The target is the FAD-binding FR-type domain of flavohemoprotein from Oceanobacillus iheyensis.

Target sequence: TGFRDFKVIKKVKESKEITSFYLKPDDNLPITTFIPGQYITIKAQIESEAYVHLRQYSLSTAPGKDYYRISVKREASNQPIGVVSNYLHTSVEVGSVLPISAPAGDFILD

Starting nanobody, numbered sequentially along the chain: QVQLQESGGGLVQAGGSLRLSCAASGNTFGLGSMGWYRQAPGKERELVASINSRGRANYADSVKGRFTISRDNAKNTVYLQMNSLKPEDTAVYYCAAEKLRRDSSGYYFLGSFDYWGQGTQVTVSS

Folding the sequences together gives this model.
């Protein structure tokens, strides 16, 4: 209901600071579709951290695909601000599992 | 480069049980999730059950509580125990697997279910 496990199916370094992550449900059932402008929330439980971190990332694929894609800019340092972005860049690899919320966000309804 | 071979299909009366097996051979490096799909005449192929490399299983709603998927990583084999079979379970059952692949730029990716067996017929008589 809140979060569904997704596996990273591809990790692509787009630039020195931006990496894209391709995500499919770990249960291999269809994704929840989305509308342009929506985001997903990643629940990052990082072993060295006292708290679960929630971070929102805009979906960067067109609707109708069987995967989500996010593009993550790595923060300049591994300070508290950059904890999730650095975790994704350094510790999350193809095959990793991340809890992810259904797409959400403001959009114009028909 | 990886081959999947199903076995265990056949004819069974409603209420009966069957156990399907699927053995992977050849280049089994980088196998991800494995699973079972089925296709009845005139219908789309649908996922029945899948199991990841760590043993987490997922099921279609239509088979929950009746079917159990399991995996023996040492034998690279996945099993589907089908209990309380119904005529609507009649279909060709296909084994499928995910496997690490490389794209043209050299990036590894975990392919969708891209490797398939030839299928095994399951027929449930009323």
């Amino acid at each position: 209901t809140g979060f569904r496990d997704f596996k990273v199916i591809k990790k692509v370094k787009e630039s020195k600071e931006i990496t894209s992550f391709y995500l499919k449900p770990d249960d291999n059932l269809p994704i929840t579709t989305f509308i342009p402008g929506q985001y997903i929330t990643i629940k990052a439980q990082i072993e060295s951290e006292a708290y679960v971190h929630l971070r929102q990332y805009s979906l960067s694929t067109a609707p109708g695909k069987d995967y989500y894609r996010i593009s993550v800019k790595r923060e300049a340092s591994n300070q508290p601000i950059g904890v999730v972005s650095n975790y994704l860049h350094t510790s999350v690899e193809v095959g990793s599992v991340l809890p992810i919320s259904a797409p959400a966000g403001d959009f114009i309804l028909d | 480069q990886v081959q999947l071979q199903e076995s265990g299909g056949g004819l069974v009366q409603a209420g009966g049980s069957l156990r399907l097996s699927c053995a992977a051979s050849g280049n089994t490096f980088g196998l991800g999730s494995m699973g079972w799909y089925r296709q009845a005449p005139g219908k789309e192929r649908e996922l029945v059950a899948s199991i990841n490399s760590r043993g987490r299983a997922n099921y279609a709603d239509s088979v929950k509580g009746r079917f159990t998927i399991s995996r023996d990583n040492a034998k690279n084999t996945v099993y589907l125990q089908m209990n309380s079979l119904k005529p609507e379970d009649t279909a060709v059952y296909y084994c499928a697997a995910e496997k690490l692949r490389r794209d043209s730029s050299g990036y590894y990716f975990l392919g969708s279910f891209d490797y398939w067996g030839q299928g095994t017929q399951v027929t449930v008589s009323s």

All structures and effects on binding described here are computed, and none has been measured.

Problem 1. How does the starting nanobody respond to Y59W in CDR2 with E98Q and Y108M in CDR3?

Solution. The predicted effect is negative. Neither version is placed reliably on the target, so contacts cannot explain the loss. The starting sequence remains the current lead.

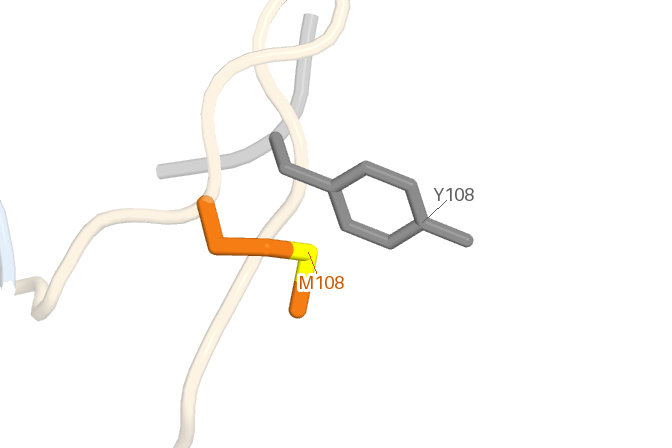
Y108M, with no target residue near enough to draw; close-ups show old side chains in gray, new ones in orange and target residues in blue. Only one of the repeated predictions is pictured each time, with dashes for its possible hydrogen bonds; the text counts only contacts that most of the models share.

Problem 2. What follows from the CDR3 mutations D103E, Y107F and Y108W?

Solution. They come out behind in the prediction. The acid stays acidic and the rings stay aromatic, and the binding position remains unresolved.

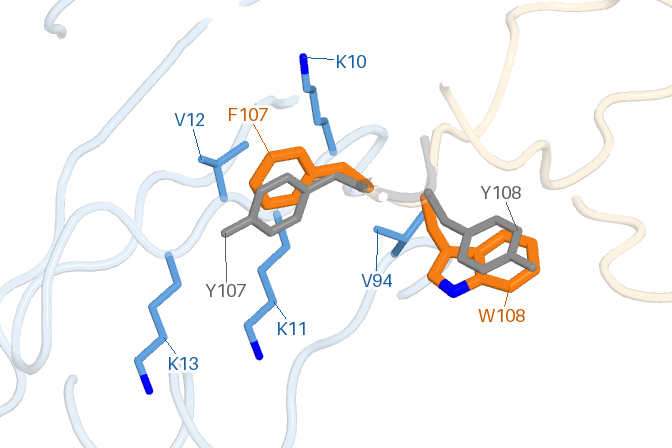
Y107F and Y108W with target residues Lys10 to Lys13 and Val94.

Problem 3. What does R56A in CDR2 do alongside F109Y and F113L in CDR3?

Solution. The set is predicted to be deleterious. It removes a positive charge and a ring and adds a hydroxyl, but yields no dependable complex to interpret.

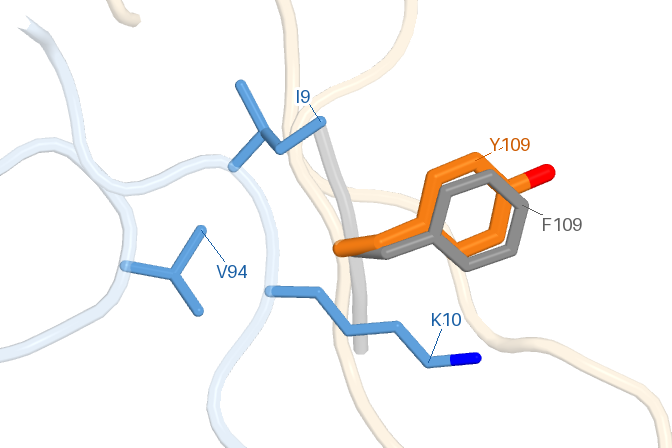
F109Y with target Ile9, Lys10 and Val94.

Problem 4. How does Y107F in CDR3 fare alone?

Solution. It is a predicted loss. Only a hydroxyl is removed, and with both placements uncertain, the cause is unknown.

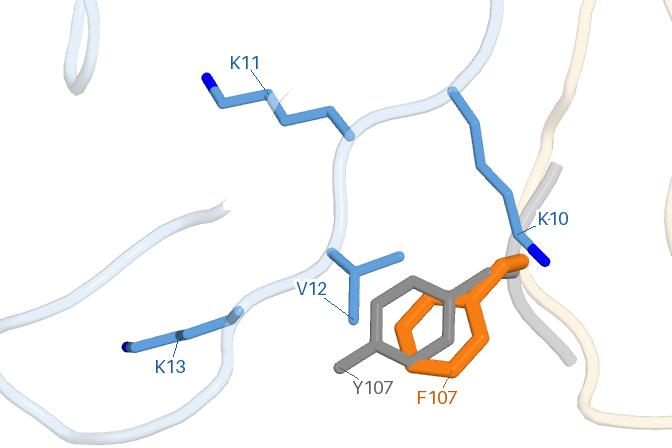
Y107F with target Lys10, Lys11, Val12 and Lys13.

Problem 5. What happens with N58R in CDR2 plus L110V and F113S in CDR3?

Solution. The combination is expected to reduce affinity. Adding a charge and shrinking two hydrophobic side chains leaves the nanobody without a settled site.

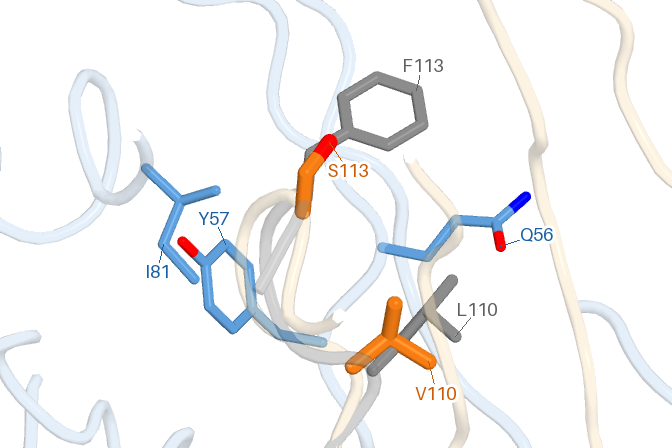
L110V and F113S with target Gln56, Tyr57 and Ile81.

Problem 6. What is the effect of S50Y in CDR2?

Solution. This step falls behind in the prediction. A large ring replaces a small polar group, but the model is too uncertain to say what it meets.

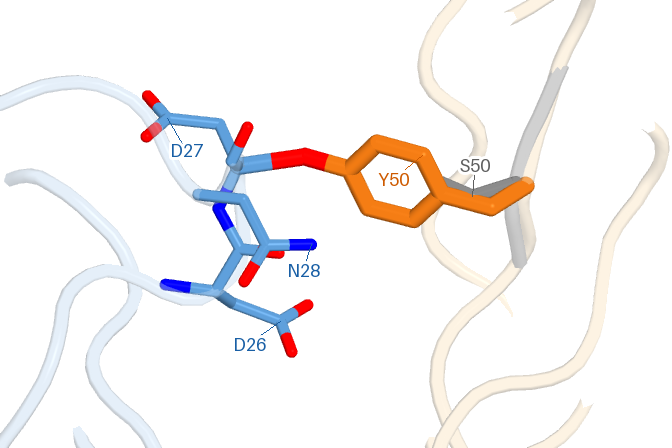
S50Y with target Asp26, Asp27 and Asn28.

Problem 7. What comes of placing three tyrosines in CDR3, through F109Y, L110Y and F113Y?

Solution. The predicted effect is negative. Tyrosine can both pack and form hydrogen bonds, yet no trustworthy interface appears.

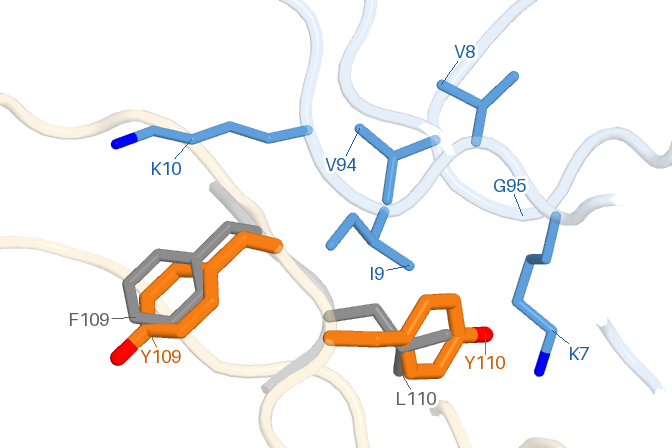
L110Y and F109Y with target Lys7 to Lys10, Val94 and Gly95.

Problem 8. How does S50P in CDR2 fare with D103F and Y108T in CDR3?

Solution. The result is a predicted loss. Proline constrains the backbone and phenylalanine replaces a charge, but docking is still too doubtful to assign a cause. The starting sequence is still the current lead.

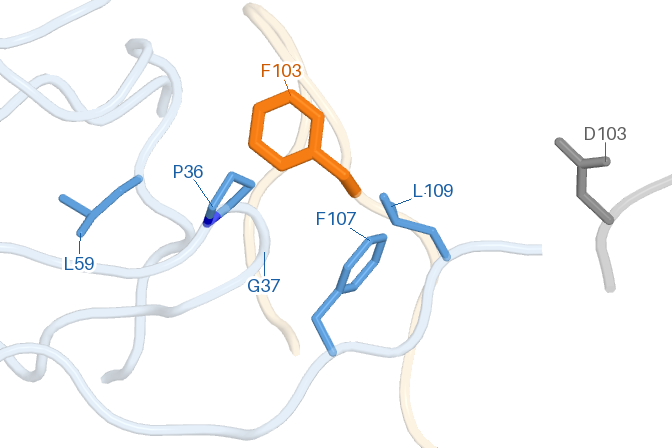
D103F with target Pro36, Gly37, Leu59, Phe107 and Leu109.

Problem 9. What does N58Y in CDR2 do together with F109Y and S112D in CDR3?

Solution. This step is a large predicted gain and becomes the current lead. The nanobody now takes a defined position. Its Tyr58 hydrogen-bonds to target Asp26 and lies against Asp26 and Asp27, while its Tyr109 rests on target Lys10. Binder Asp112 forms a salt bridge with target Lys24, although it also sits near the like-charged target Asp66.

A polar ring plausibly suits the acidic loop, and an acid suits the lysine-rich strands. No single mutation can take the credit, and F109Y also appears in steps 3 and 7, with different partners and no predicted benefit.

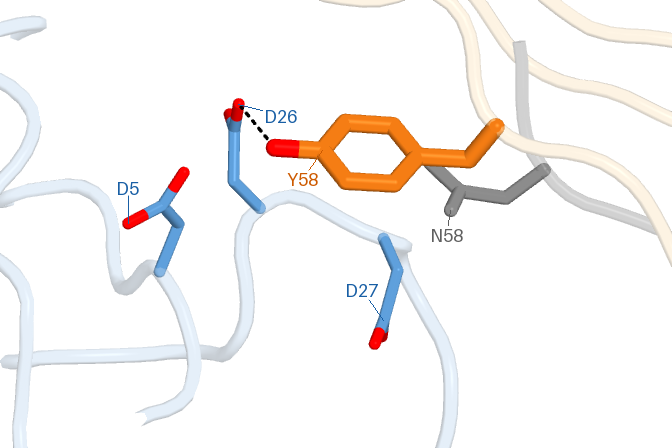
N58Y with target Asp5, Asp26 and Asp27.

Problem 10. Starting from this lead, what does D103I in CDR3 do?

Solution. It is predicted to be strongly deleterious. Binder Asp103 forms a salt bridge with target Lys10, which isoleucine cannot do, and the variant loses its defined placement. As this is the only mutation, the charge pair is probably an important anchor.

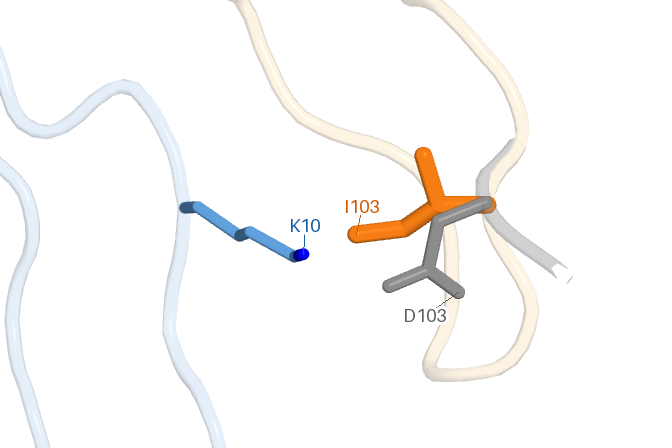
D103I with target Lys10.

Problem 11. What follows from Y58F in CDR2 with Y109S and F113L in CDR3?

Solution. They come out far behind in the prediction, and the complex becomes uncertain. Phe58 lacks the hydroxyl for bonding to target Asp26, Ser109 lacks the ring that covers target Lys10, and Leu113 replaces the ring lying against target Asn28. Any of these could contribute.

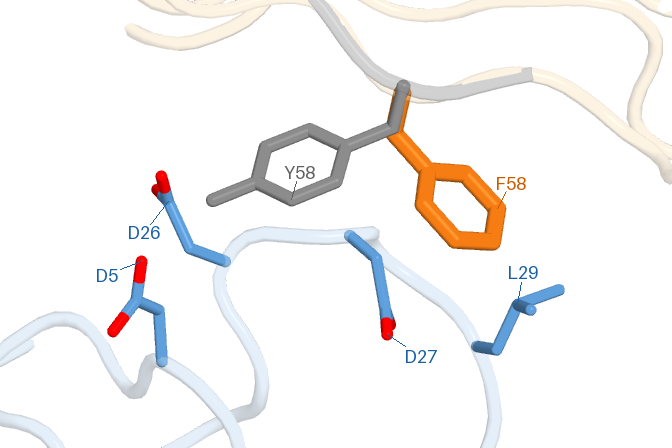
Y58F with target Asp5, Asp26, Asp27 and Leu29.

Problem 12. How does F113Y in CDR3 compare with the current lead?

Solution. It is expected to reduce affinity. Tyr113 keeps phenylalanine's packing against target Asn28 and adds a hydrogen bond to it, but the binder's framework residue Leu47 loses contact with that same asparagine. The new bond may come at the cost of a snug fit.

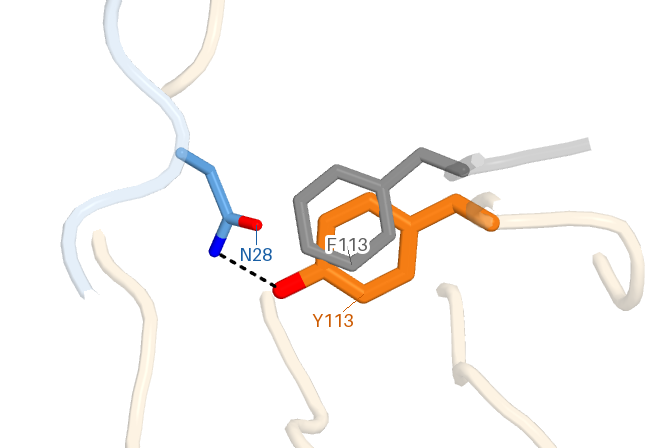
F113Y with target Asn28.

Problem 13. What happens when S33G in CDR1, R56Y in CDR2 and D112I in CDR3 are combined?

Solution. The predicted effect is strongly negative. Gly33 gives up serine's hydrogen bond to target Lys7. Tyr56 only grazes target Asp5, where arginine makes a salt bridge. Ile112 escapes the nearby Asp66 and leans on target Lys7 and Ile9, but forfeits the salt bridge to Lys24.

Elsewhere, binder Leu100 gains packing against target Val94 as Leu110 loses it, and Leu47 parts from target Asn28. The new nonpolar contacts apparently cannot make up for what is lost.

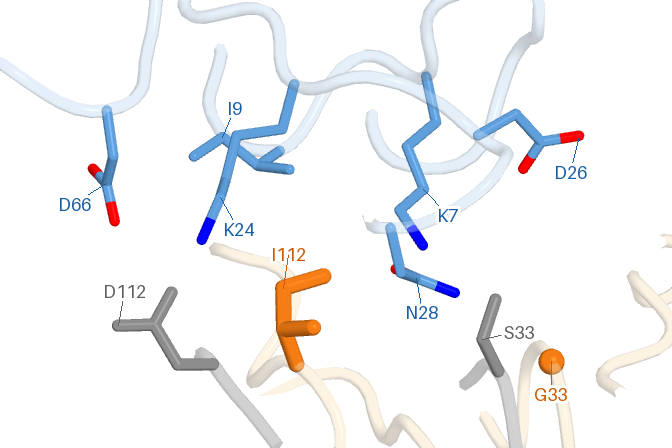
D112I and S33G with target Lys7, Ile9, Lys24, Asp26, Asn28 and Asp66.

Problem 14. What is the effect of Y58I in CDR2 with Y107P and L110I in CDR3?

Solution. This is a large predicted loss, with no reliable docking. In the current lead, binder Tyr107 lies against target Val12 and hydrogen-bonds to the backbone of Lys13. Binder Leu110 pairs backbone to backbone with target Ile9 and nestles against Ile9 and Val94. Proline and a differently branched side chain may disturb this fit, while Ile58 cannot keep tyrosine's bond to target Asp26.

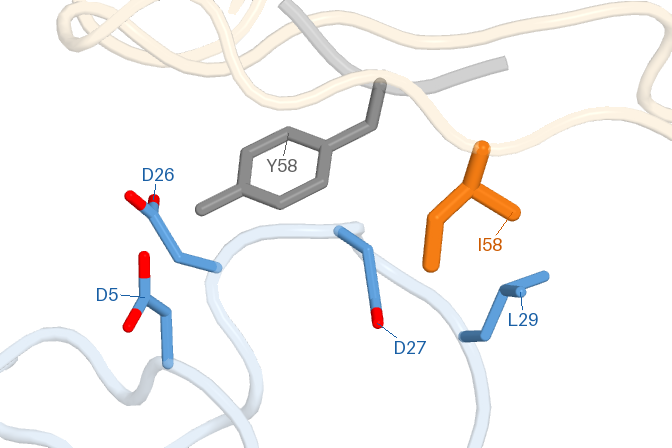
Y58I with target Asp5, Asp26, Asp27 and Leu29.

Problem 15. How does N52K in CDR2 fare with L100G and D112S in CDR3?

Solution. The set is expected to reduce affinity sharply, and the placement becomes doubtful. Binder Asn52 touches and hydrogen-bonds to target Asp26; lysine complements that charge but may be too long. The step also removes Leu100's light touch on target Val94 and Asp112's salt bridge to Lys24, so the causes cannot be separated.

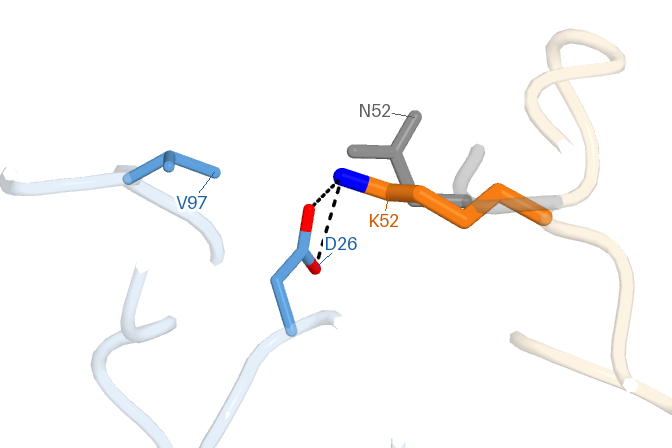
N52K with target Asp26 and Val97.

Problem 16. What does F113L in CDR3 do alone?

Solution. It is predicted to be deleterious. Unlike phenylalanine, Leu113 makes no lasting contact with the target, and binder Leu47 again loses target Asn28. Taken with step 12, this suggests that the site prefers a flat ring without a hydroxyl.

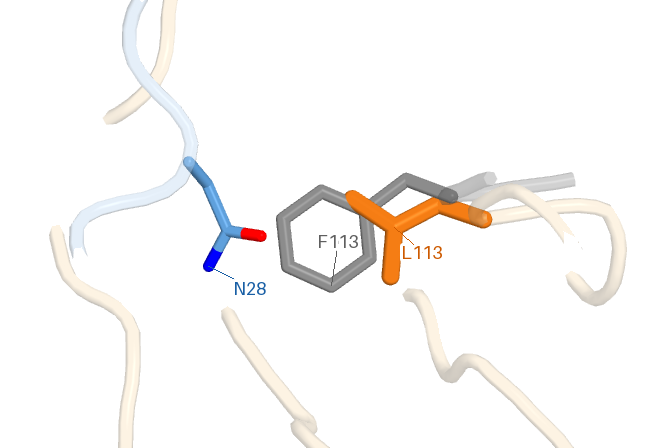
F113L with target Asn28.

Problem 17. What comes of S33H in CDR1, Y58R in CDR2 and E98D in CDR3?

Solution. The prediction puts them far behind, with no credible binding position. Binder Ser33 and Glu98 both engage target Lys7, by a hydrogen bond and a salt bridge respectively. Histidine may crowd that lysine, and the shorter aspartate may not reach it. Arg58 matches the charge of target Asp26 and Asp27 but lacks the ring that lies against them.

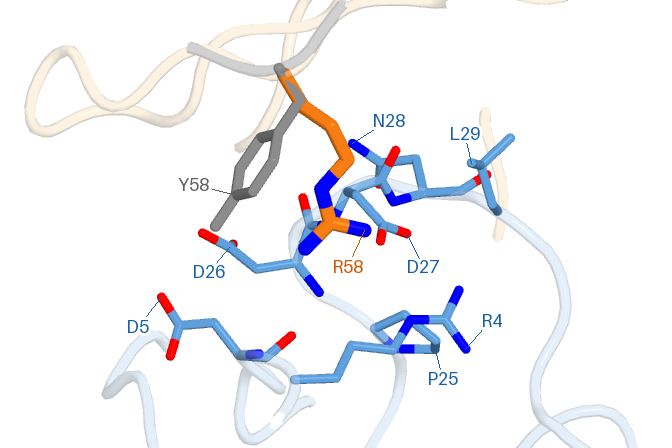
Y58R with target Arg4, Asp5 and Pro25 to Leu29.

Problem 18. What is the effect of G32N in CDR1?

Solution. It is predicted to be beneficial and joins the current lead. Gly32 has no steady contact with the target, whereas Asn32 just brushes target Lys7. So slight a contact hardly explains the gain; replacing a flexible glycine might also steady the loop.

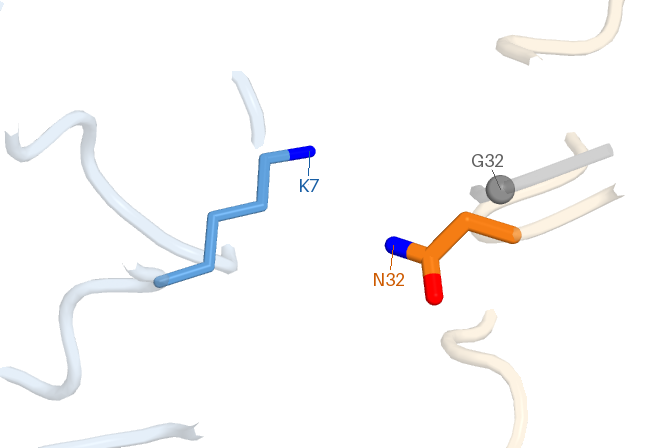
G32N with target Lys7.

Problem 19. How does this lead respond to R56T in CDR2 with Y107W and F113M in CDR3?

Solution. The outcome is a large predicted loss. Thr56 drops the salt bridge to target Asp5. Trp107 gives up tyrosine's hold on target Val12 and Lys13 and only skims Val94, while Met113 scarcely reaches target Asn28.

The interface also rearranges. Binder Tyr58 gains a hydrogen bond to target Asp5, Tyr108 takes over from Tyr109 against target Lys10, and Tyr109 pairs with the backbone of target Ile9. Binder Asn52 loses its packing against target Asp26, and Asp103 its salt bridge to Lys10. CDR3 seems to have slipped along the target strand.

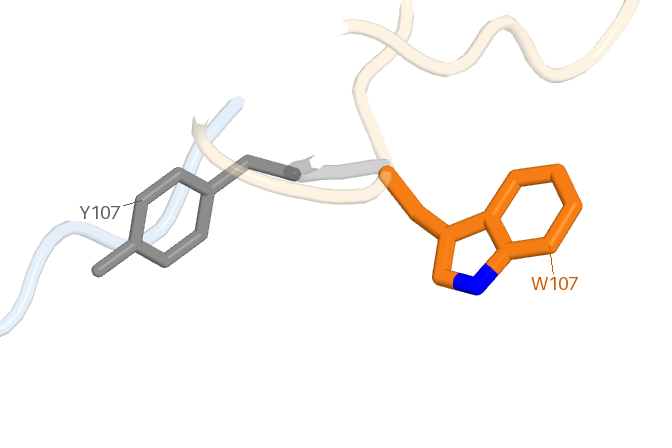
Y107W, with no target residue near enough to draw.

The best design overall comes from step 18 and carries G32N, N58Y, F109Y and S112D. It is far ahead of the start in the prediction, and its modelled interface is moderately confident.

Final sequence: QVQLQESGGGLVQAGGSLRLSCAASGNTFGLNSMGWYRQAPGKERELVASINSRGRAYYADSVKGRFTISRDNAKNTVYLQMNSLKPEDTAVYYCAAEKLRRDSSGYYYLGDFDYWGQGTQVTVSS

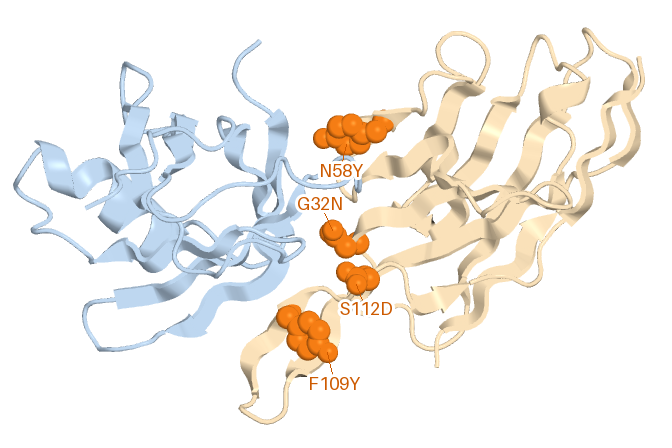
The final complex, with the target in pale blue, the binder in pale orange and side chains that differ from the start as orange spheres.

The predictions favor a binder that matches this target's charges. The binder's Glu98, Asp103 and Asp112 meet target Lys7, Lys10 and Lys24, with Asp103 the best supported because it is changed alone. On the acidic side, binder Arg56 pairs with target Asp5, while Asn52 and Tyr58 hydrogen-bond to target Asp26.

They also favor close packing along the target's strands: Tyr107 at target Val12 and Lys13, Tyr109 at Lys10, Leu110 at Ile9 and Val94, and Leu100 at Val94. Target Asn28 is best served by binder Phe113, with Leu47 alongside and a hydrogen bond from Ser50. Asparagine is preferred to glycine at binder position 32.

The predictions argue against trading salt bridges for uncharged side chains, and against tyrosine or leucine at binder position 113, even when the swap adds a hydrogen bond. Replacing Tyr58 or Tyr107 also looks unfavorable, although once the interface has formed, that evidence comes only from combined mutations.